# Changing a minibinder against a 4Fe-4S ferredoxin

The target is a bacterial 4Fe-4S ferredoxin, the delta subunit of 2-oxoglutarate ferredoxin oxidoreductase.

Target sequence: MKGTAAQATGRIEIDFERCKACELCVPACPKTCIEMGKGINRQGYAAAVFARPGDCTGCAICAEFCPDVCIRVWR

Starting binder, 80 residues: SEEAVREAAREFLRENNDILEAVADDEEAEEEFLEKVRDFMRELRENDLSKEEAREAIRDTHREVIALLREHGYDFPLAQ

Predicted structure:
């Protein structure tokens, strides 16, 4: 099973402390991998979280829409 | 301002949601869309656009994306 045509498996890292909870990354993800979290960062914002990592393709659209440059993407 | 950039980005996502969903599983089309998104967001961040200028940029980018994706076999109607 492994070693056949691999599906695009991506991941992201959201900088918890830089996020200002603008929520743009949520609708920007075509696979709905991102939700707003319950944790409050040092700025007082409920930062976004990578809630469904198994569906991510590494497209980086979420990162492009993040105005605070909080998201790093791997493919 | 940061709030103006966020509002324009939100409007852009609203106007282009059908395209984003349509190309989600097509890596080549998705990359073309991403390149246009990157250009649009750079314009917003670097040029301090007025509200009307931002809306024009959204429409221009939408038109460019539709034209580009036609080359990849997508047929989105142009908004008037």
């Amino acid at each position: 099973m492994k070693g056949t045509a691999a599906q695009a498996t991506g991941r992201i890292e959201i900088d918890f402390e830089r996020c200002k909870a603008c929520e743009l990354c949520v609708p920007a993800c075509p696979k709905t991998c991102i939700e707003m979290g319950k944790g409050i960062n040092r700025q007082g914002y409920a930062a976004a979280v990578f809630a469904r990592p198994g569906d991510c393709t590494g497209c980086a659209i979420c990162a492009e829409f993040c105005p605070d440059v909080c998201i790093r993407v791997w493919r | 301002s940061e709030e103006a950039v966020r509002e324009a980005a939100r409007e852009f996502l609203r106007e282009n949601n059908d395209i984003l969903e349509a190309v989600a599983d097509d890596e080549e089309a998705e990359e073309e869309f991403l390149e246009k998104v990157r250009d649009f967001m750079r314009e917003l961040r670097e040029n301090d656009l007025s509200k009307e200028e931002a809306r024009e940029a959204i429409r221009d980018t939408h038109r460019e994306v539709i034209a580009l994706l036609r080359e990849h076999g997508y047929d989105f109607p142009l908004a008037q």

The site on the target spans two helical stretches, one bearing L24, P27 and A28 and the other I61, E64 and F65. Loops add C22, C29, P30, K31, C59, P67 and R75. The binder meets this largely nonpolar surface mainly with its first two helices.

All structures and binding outcomes here are computed rather than measured. Each trial alters the baseline, meaning the best design so far.

## Trial 1: R10K and L20K

Problem: In binder helix 1, R10 rests against target L24, and L20 against target A28, P30 and I61. Are two lysines likely to harm binding?

Solution: Yes, they are likely harmful, and the baseline stays. The variant has no reliable placement on the target. Lysine at 20 may put a charge against a nonpolar patch, though R10K could also contribute.

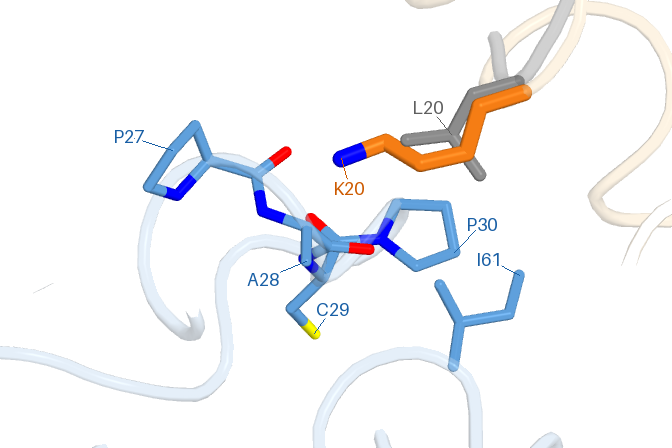
L20K overlaid on the baseline pose near target A28, P30 and I61, with the old side chain gray, the new one orange and target residues blue. Only one of the repeated predictions is pictured each time, with dashes for its possible hydrogen bonds; some don't hold up in repeat predictions, and the text doesn't count them.

## Trial 2: L20M and L34N

Problem: Binder L20 touches target A28, P30 and I61, while L34 in helix 2 touches target A60, I61 and E64. How would you characterise this pair's impact on the bound state?

Solution: The modelled bound state is destabilised, so neither change is kept. The new contacts are uncertain, but polar asparagine plausibly covers target I61 less well than leucine.

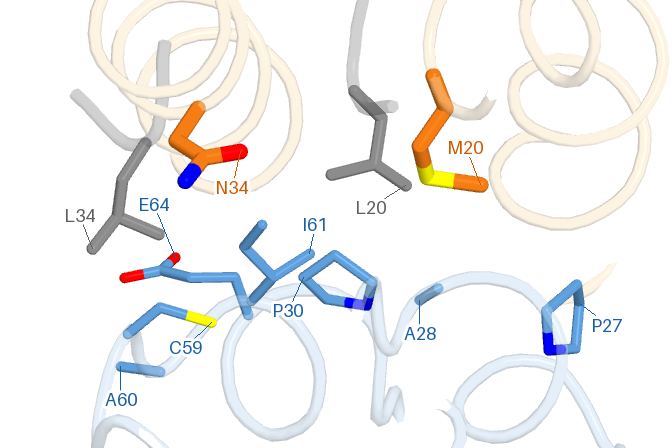
L20M and L34N near target A28, P30, A60, I61 and E64.

## Trial 3: L13F

Problem: Binder L13, in helix 1, sits among target P27, A28 and F65. In which direction does phenylalanine shift affinity?

Solution: Downward; affinity likely drops, and leucine stays. No dependable bound arrangement emerges. Both residues are hydrophobic, which suggests that the larger, rigid ring has an unsuitable shape.

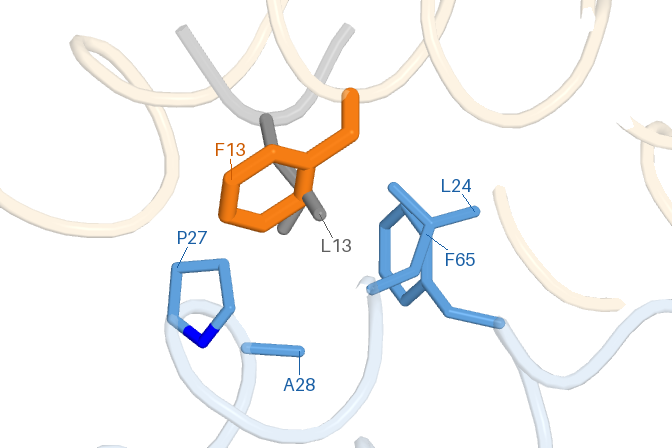
L13F among target L24, P27, A28 and F65.

## Trial 4: N17R and L20I

Problem: In binder helix 1, N17 has no consistent partner, and L20 lies against target A28, P30 and I61. Would you keep this variant or drop it?

Solution: Keep it; predicted binding improves, and both changes enter the baseline. R17 hydrogen-bonds to the backbone of target P27 and C29, while I20 touches only P30. Arginine's reach to backbone carbonyls may explain the gain, but neither change is tested alone.

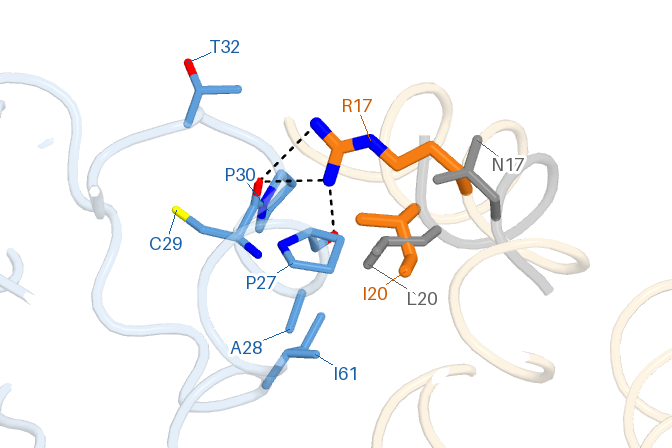
N17R and L20I near target P27, A28, C29 and P30.

## Trial 5: L13F

Problem: In the new baseline, binder L13 contacts target L24 as well as P27, A28 and F65. What is the net effect of phenylalanine now?

Solution: A large net loss in predicted binding, so the baseline stands. The variant cannot be placed with confidence. With target residues around it, position 13 seems to lack room for a ring.

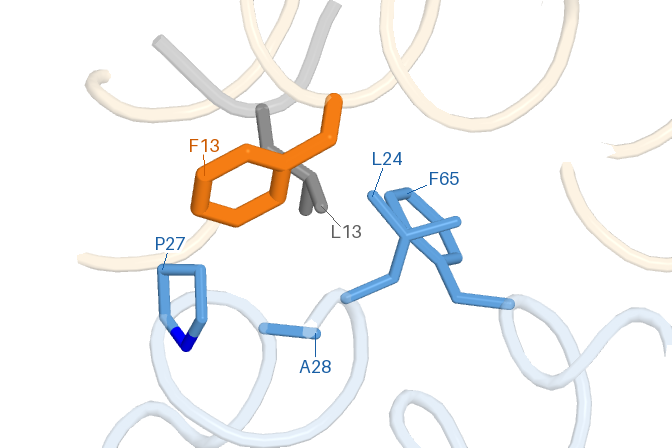
L13F beside target L24, P27, A28 and F65.

## Trial 6: A9M and E30K

Problem: Binder A9, in helix 1, touches target L24 and F65. E30, in helix 2, touches target C59 and forms a salt bridge with R75. Is this pair neutral for binding?

Solution: No, it is predicted to be strongly detrimental and is discarded. The bound geometry is unresolved. Lysine would turn attraction to target R75 into repulsion, although methionine's share of the loss is unknown.

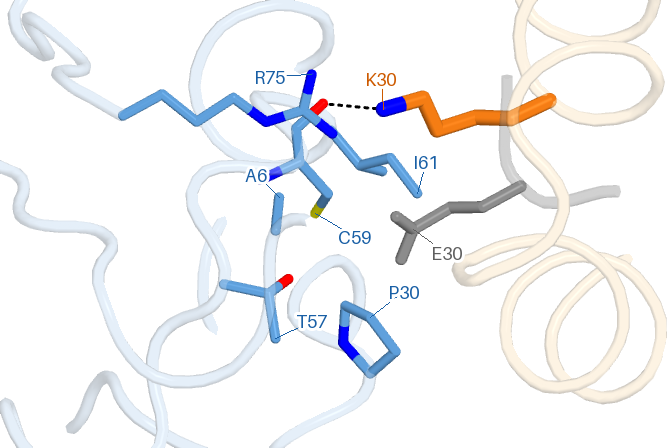
E30K near target C59, I61 and R75.

## Trial 7: L13F and E27I

Problem: Binder L13 nestles against target L24, P27, A28 and F65. E27, in helix 2, has a salt bridge with target R75 and a backbone-to-backbone hydrogen bond with target T4. Are these changes likely to harm binding?

Solution: Yes, they are likely very harmful, and neither is retained. No trustworthy complex emerges. L13F alone already causes a large loss, so little can be inferred about E27I.

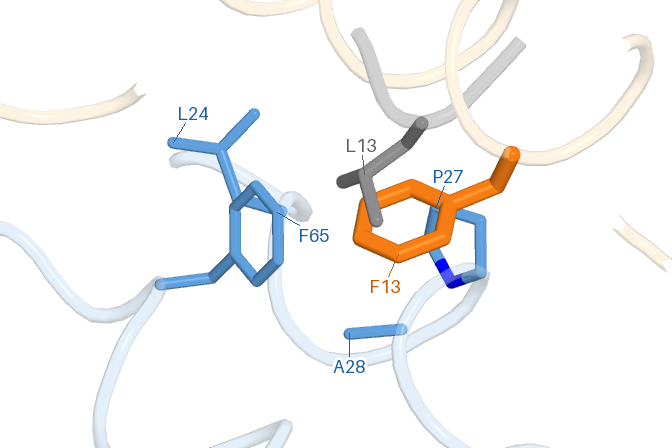
L13F with target L24, P27, A28 and F65.

## Trial 8: E27Y and L34I

Problem: Binder E27 pairs with target R75 and the backbone of T4, while binder L34 leans on target I61. How would you characterise the impact on the bound state?

Solution: The computed bound state is about as stable as before, and the baseline stays. Y27 lies against target A6 and R75, and I34 against target I61 and E64. The new packing may offset the lost polar bonds.

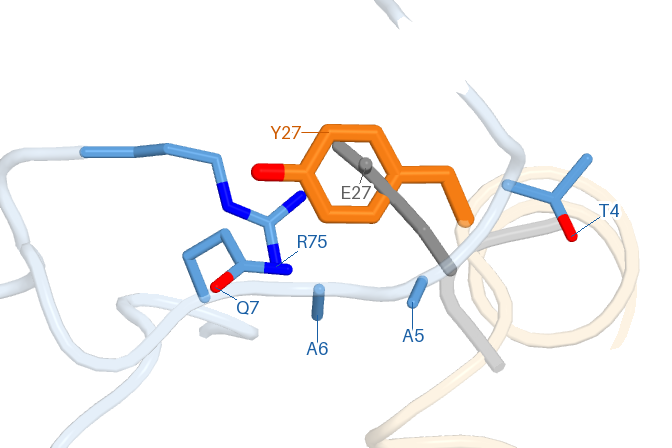
E27Y near target T4, A6 and R75.

## Trial 9: E46G and D75N

Problem: Neither binder E46, in helix 2, nor binder D75, in a loop, makes lasting contact with the target. In which direction do these changes shift affinity?

Solution: Neither direction; affinity is likely about the same, and the changes are not adopted. The new residues also lack steady partners, which probably explains why removing two negative charges matters little.

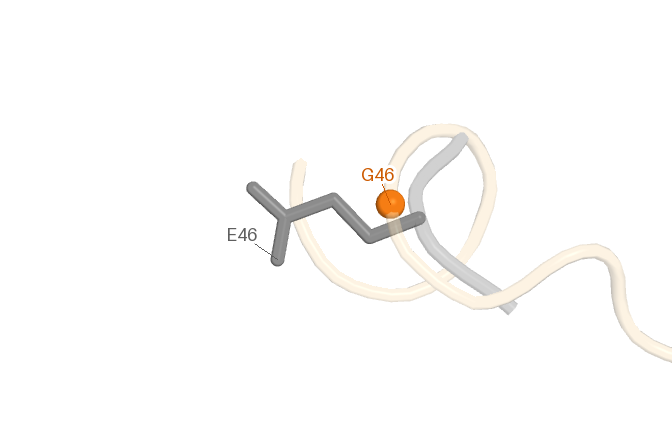
E46G, with no target residue close enough to draw.

## Trial 10: A9F and A24L

Problem: Binder A9 meets target L24 and F65, and A24, in the loop after helix 1, meets target P30. Would you keep this variant or drop it?

Solution: Drop it; predicted binding suffers badly. Its position on the target is uncertain. Both changes put bulk where a methyl group already reaches the target, so either might cause crowding.

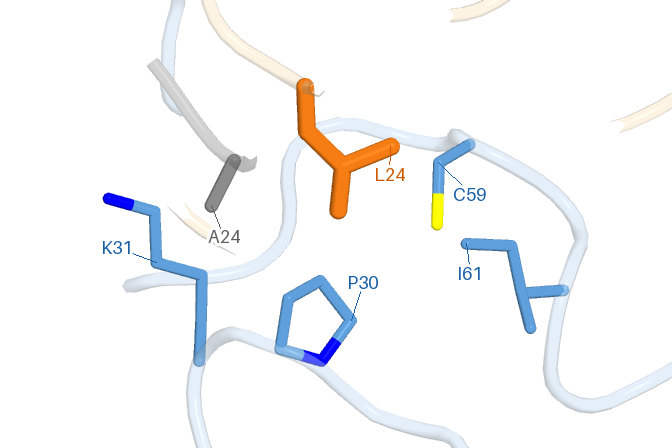
A24L overlaid on the baseline pose near target P30, K31, C59 and I61.

## Trial 11: I20A and L34F

Problem: Binder I20 covers target P30, and binder L34 covers target I61. What is the net effect of shrinking the first and enlarging the second?

Solution: A large net loss in computed binding, leaving the baseline in place. No reliable contacts can be read. Alanine may fall short of target P30, phenylalanine may crowd target I61, or both.

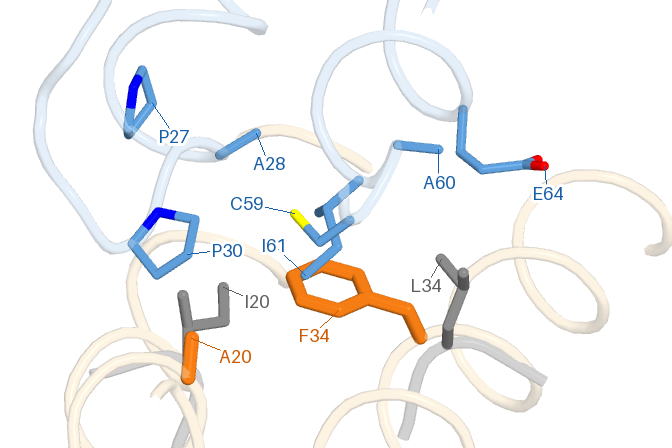
I20A and L34F overlaid on the baseline pose near target P30, I61 and E64.

## Trial 12: R6L and A9W

Problem: Early in binder helix 1, R6 touches target L24 and P67, and A9 touches target L24 and F65. Is this pair neutral for binding?

Solution: No, it is expected to be highly detrimental and is set aside. The variant finds no convincing placement. Tryptophan's double ring may not fit beside target L24 and F65, and leucine lacks arginine's reach.

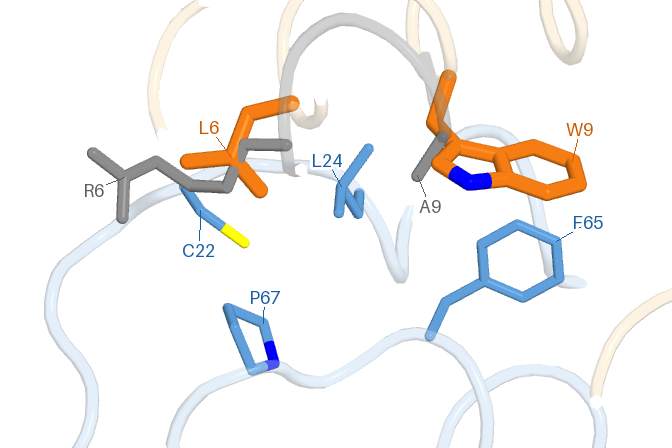
R6L and A9W near target C22, L24, F65 and P67.

## Trial 13: D18A

Problem: Binder D18 follows R17 in helix 1 but has no regular contact with the target. Is alanine likely to harm binding?

Solution: No, it is likely neutral, and the baseline keeps D18. Alanine gains no partner either, suggesting that this side chain contributes little to the interface.

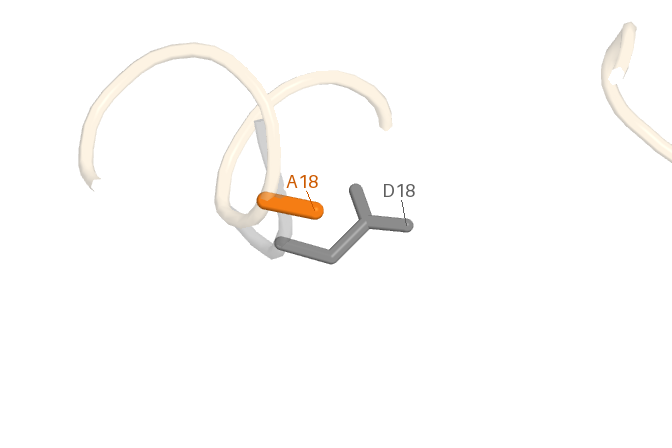
D18A, with no target residue near enough to show.

## Trial 14: M41L

Problem: Binder M41, in helix 2, presses against target F65. How would you characterise leucine's impact on the bound state?

Solution: The modelled bound state is stabilised, and M41L joins the baseline. Leucine touches the same target residue, so the contacts alone do not explain the gain. Its branched, less flexible side chain may fit the ring better or lose less freedom on binding.

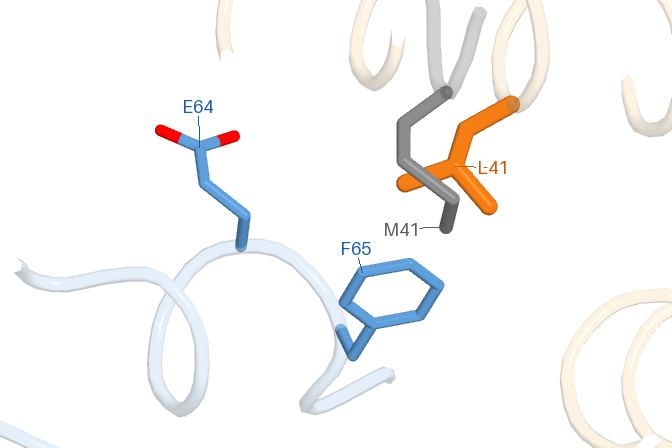
M41L beside target E64 and F65.

## Trial 15: E30M and L68V

Problem: Binder E30 touches target C59 and forms a salt bridge with R75. Binder L68, in helix 3, has no steady target partner. In which direction does this pair shift affinity?

Solution: Upward; affinity likely rises, and both changes carry forward. M30 gives up the salt bridge but lies against target C59 and I61, while V68 remains without a partner. Added nonpolar contact plausibly outweighs the lost charge pair, though an indirect effect of L68V is possible.

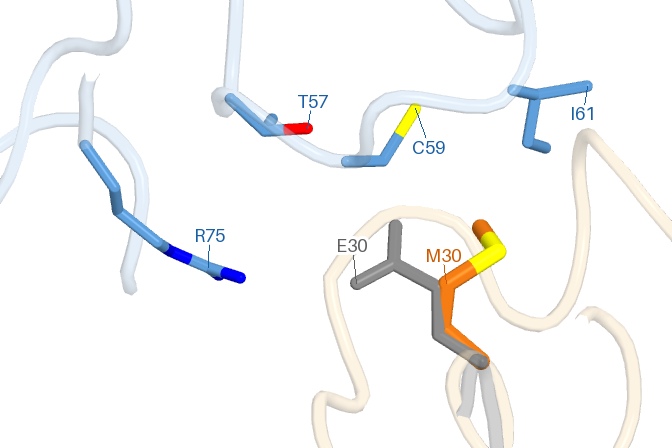
E30M near target T57, C59, I61 and R75.

## Trial 16: E3R and A9E

Problem: In binder helix 1, E3 makes no consistent target contact, and A9 sits against target L24 and F65. Would you keep this variant or drop it?

Solution: Keep it; computed binding improves, making this the baseline. R3 has no steady partner, and E9 still meets target L24 and F65. Elsewhere, binder R45 gains a hydrogen bond to the backbone of target F65, while binder R10 loses one to that of target C22. Glutamate may pack with its methylene groups while its charge faces solvent, but the contacts do not settle which change helps.

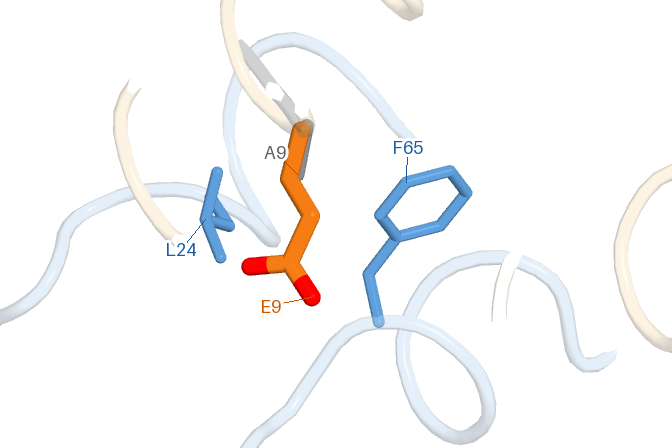
A9E beside target L24 and F65.

## Trial 17: I20R and D25Y

Problem: Binder I20 rests on target P30, and binder loop residue D25 forms a salt bridge with target K31. What is the net effect of these changes on binding?

Solution: A large net loss in predicted binding, so the baseline holds. R20 hydrogen-bonds to the backbone of target P27 and A28 and touches A28 and P30. Y25 hydrogen-bonds to target K31 and touches K31 and T57. However, the salt bridge is gone, and binder R17 loses its bonds to target P27 and C29. The two arginines may compete for one stretch of backbone, so that new contacts displace more useful ones.

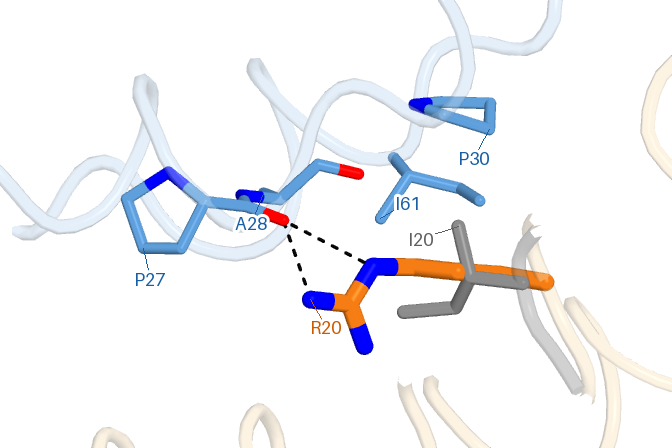
I20R near target P27, A28, P30 and I61.

## The final design

The best design comes from trial 16 and carries E3R, A9E, N17R, L20I, E30M, M41L and L68V. It is predicted to bind far better than the starting design, with a confidently modelled interface.

Final sequence: SERAVREAEREFLRENRDIIEAVADDEEAMEEFLEKVRDFLRELRENDLSKEEAREAIRDTHREVIAVLREHGYDFPLAQ

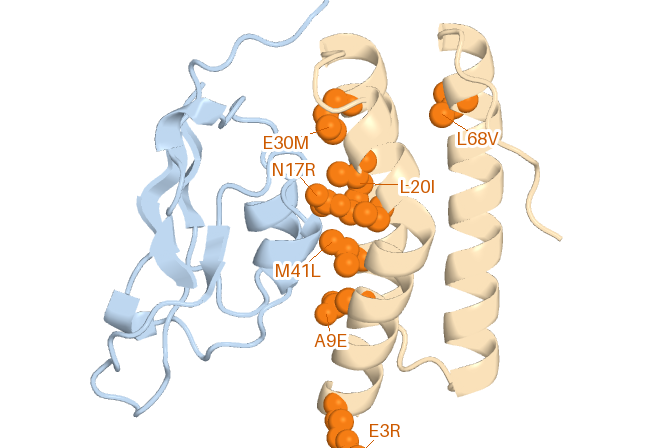
The whole final complex, with the target pale blue, the binder pale orange and side chains that differ from the start as orange spheres.

## What this target wants from a binder

The predictions favor a closely fitted nonpolar centre. Binder F12, L13, V37 and L41 gather around target F65; binder M30, F33 and L34 cover target I61; and binder I20 and A24 meet target P30. The clearest evidence comes from single changes, which favor leucine over phenylalanine at 13 and over methionine at 41.

Around that centre, they favor polar side chains with matching partners. Binder R17 reaches the backbone of target P27 and C29, and binder R45 that of target E64 and F65. Binder D25, E27 and R38 form salt bridges with target K31, R75 and E64, respectively.

The remaining cautions come from paired changes and are less certain. The predictions disfavor variants with lysine, arginine, methionine or alanine at binder position 20, leucine at 24, lysine at 30, or asparagine or phenylalanine at 34. Position 9 accepts alanine or glutamate, whereas methionine, phenylalanine and tryptophan there appear only in variants with much weaker predicted binding. Overall, the predictions favor side chains that fit the available space and preserve the hydrogen bonds to the target's backbone.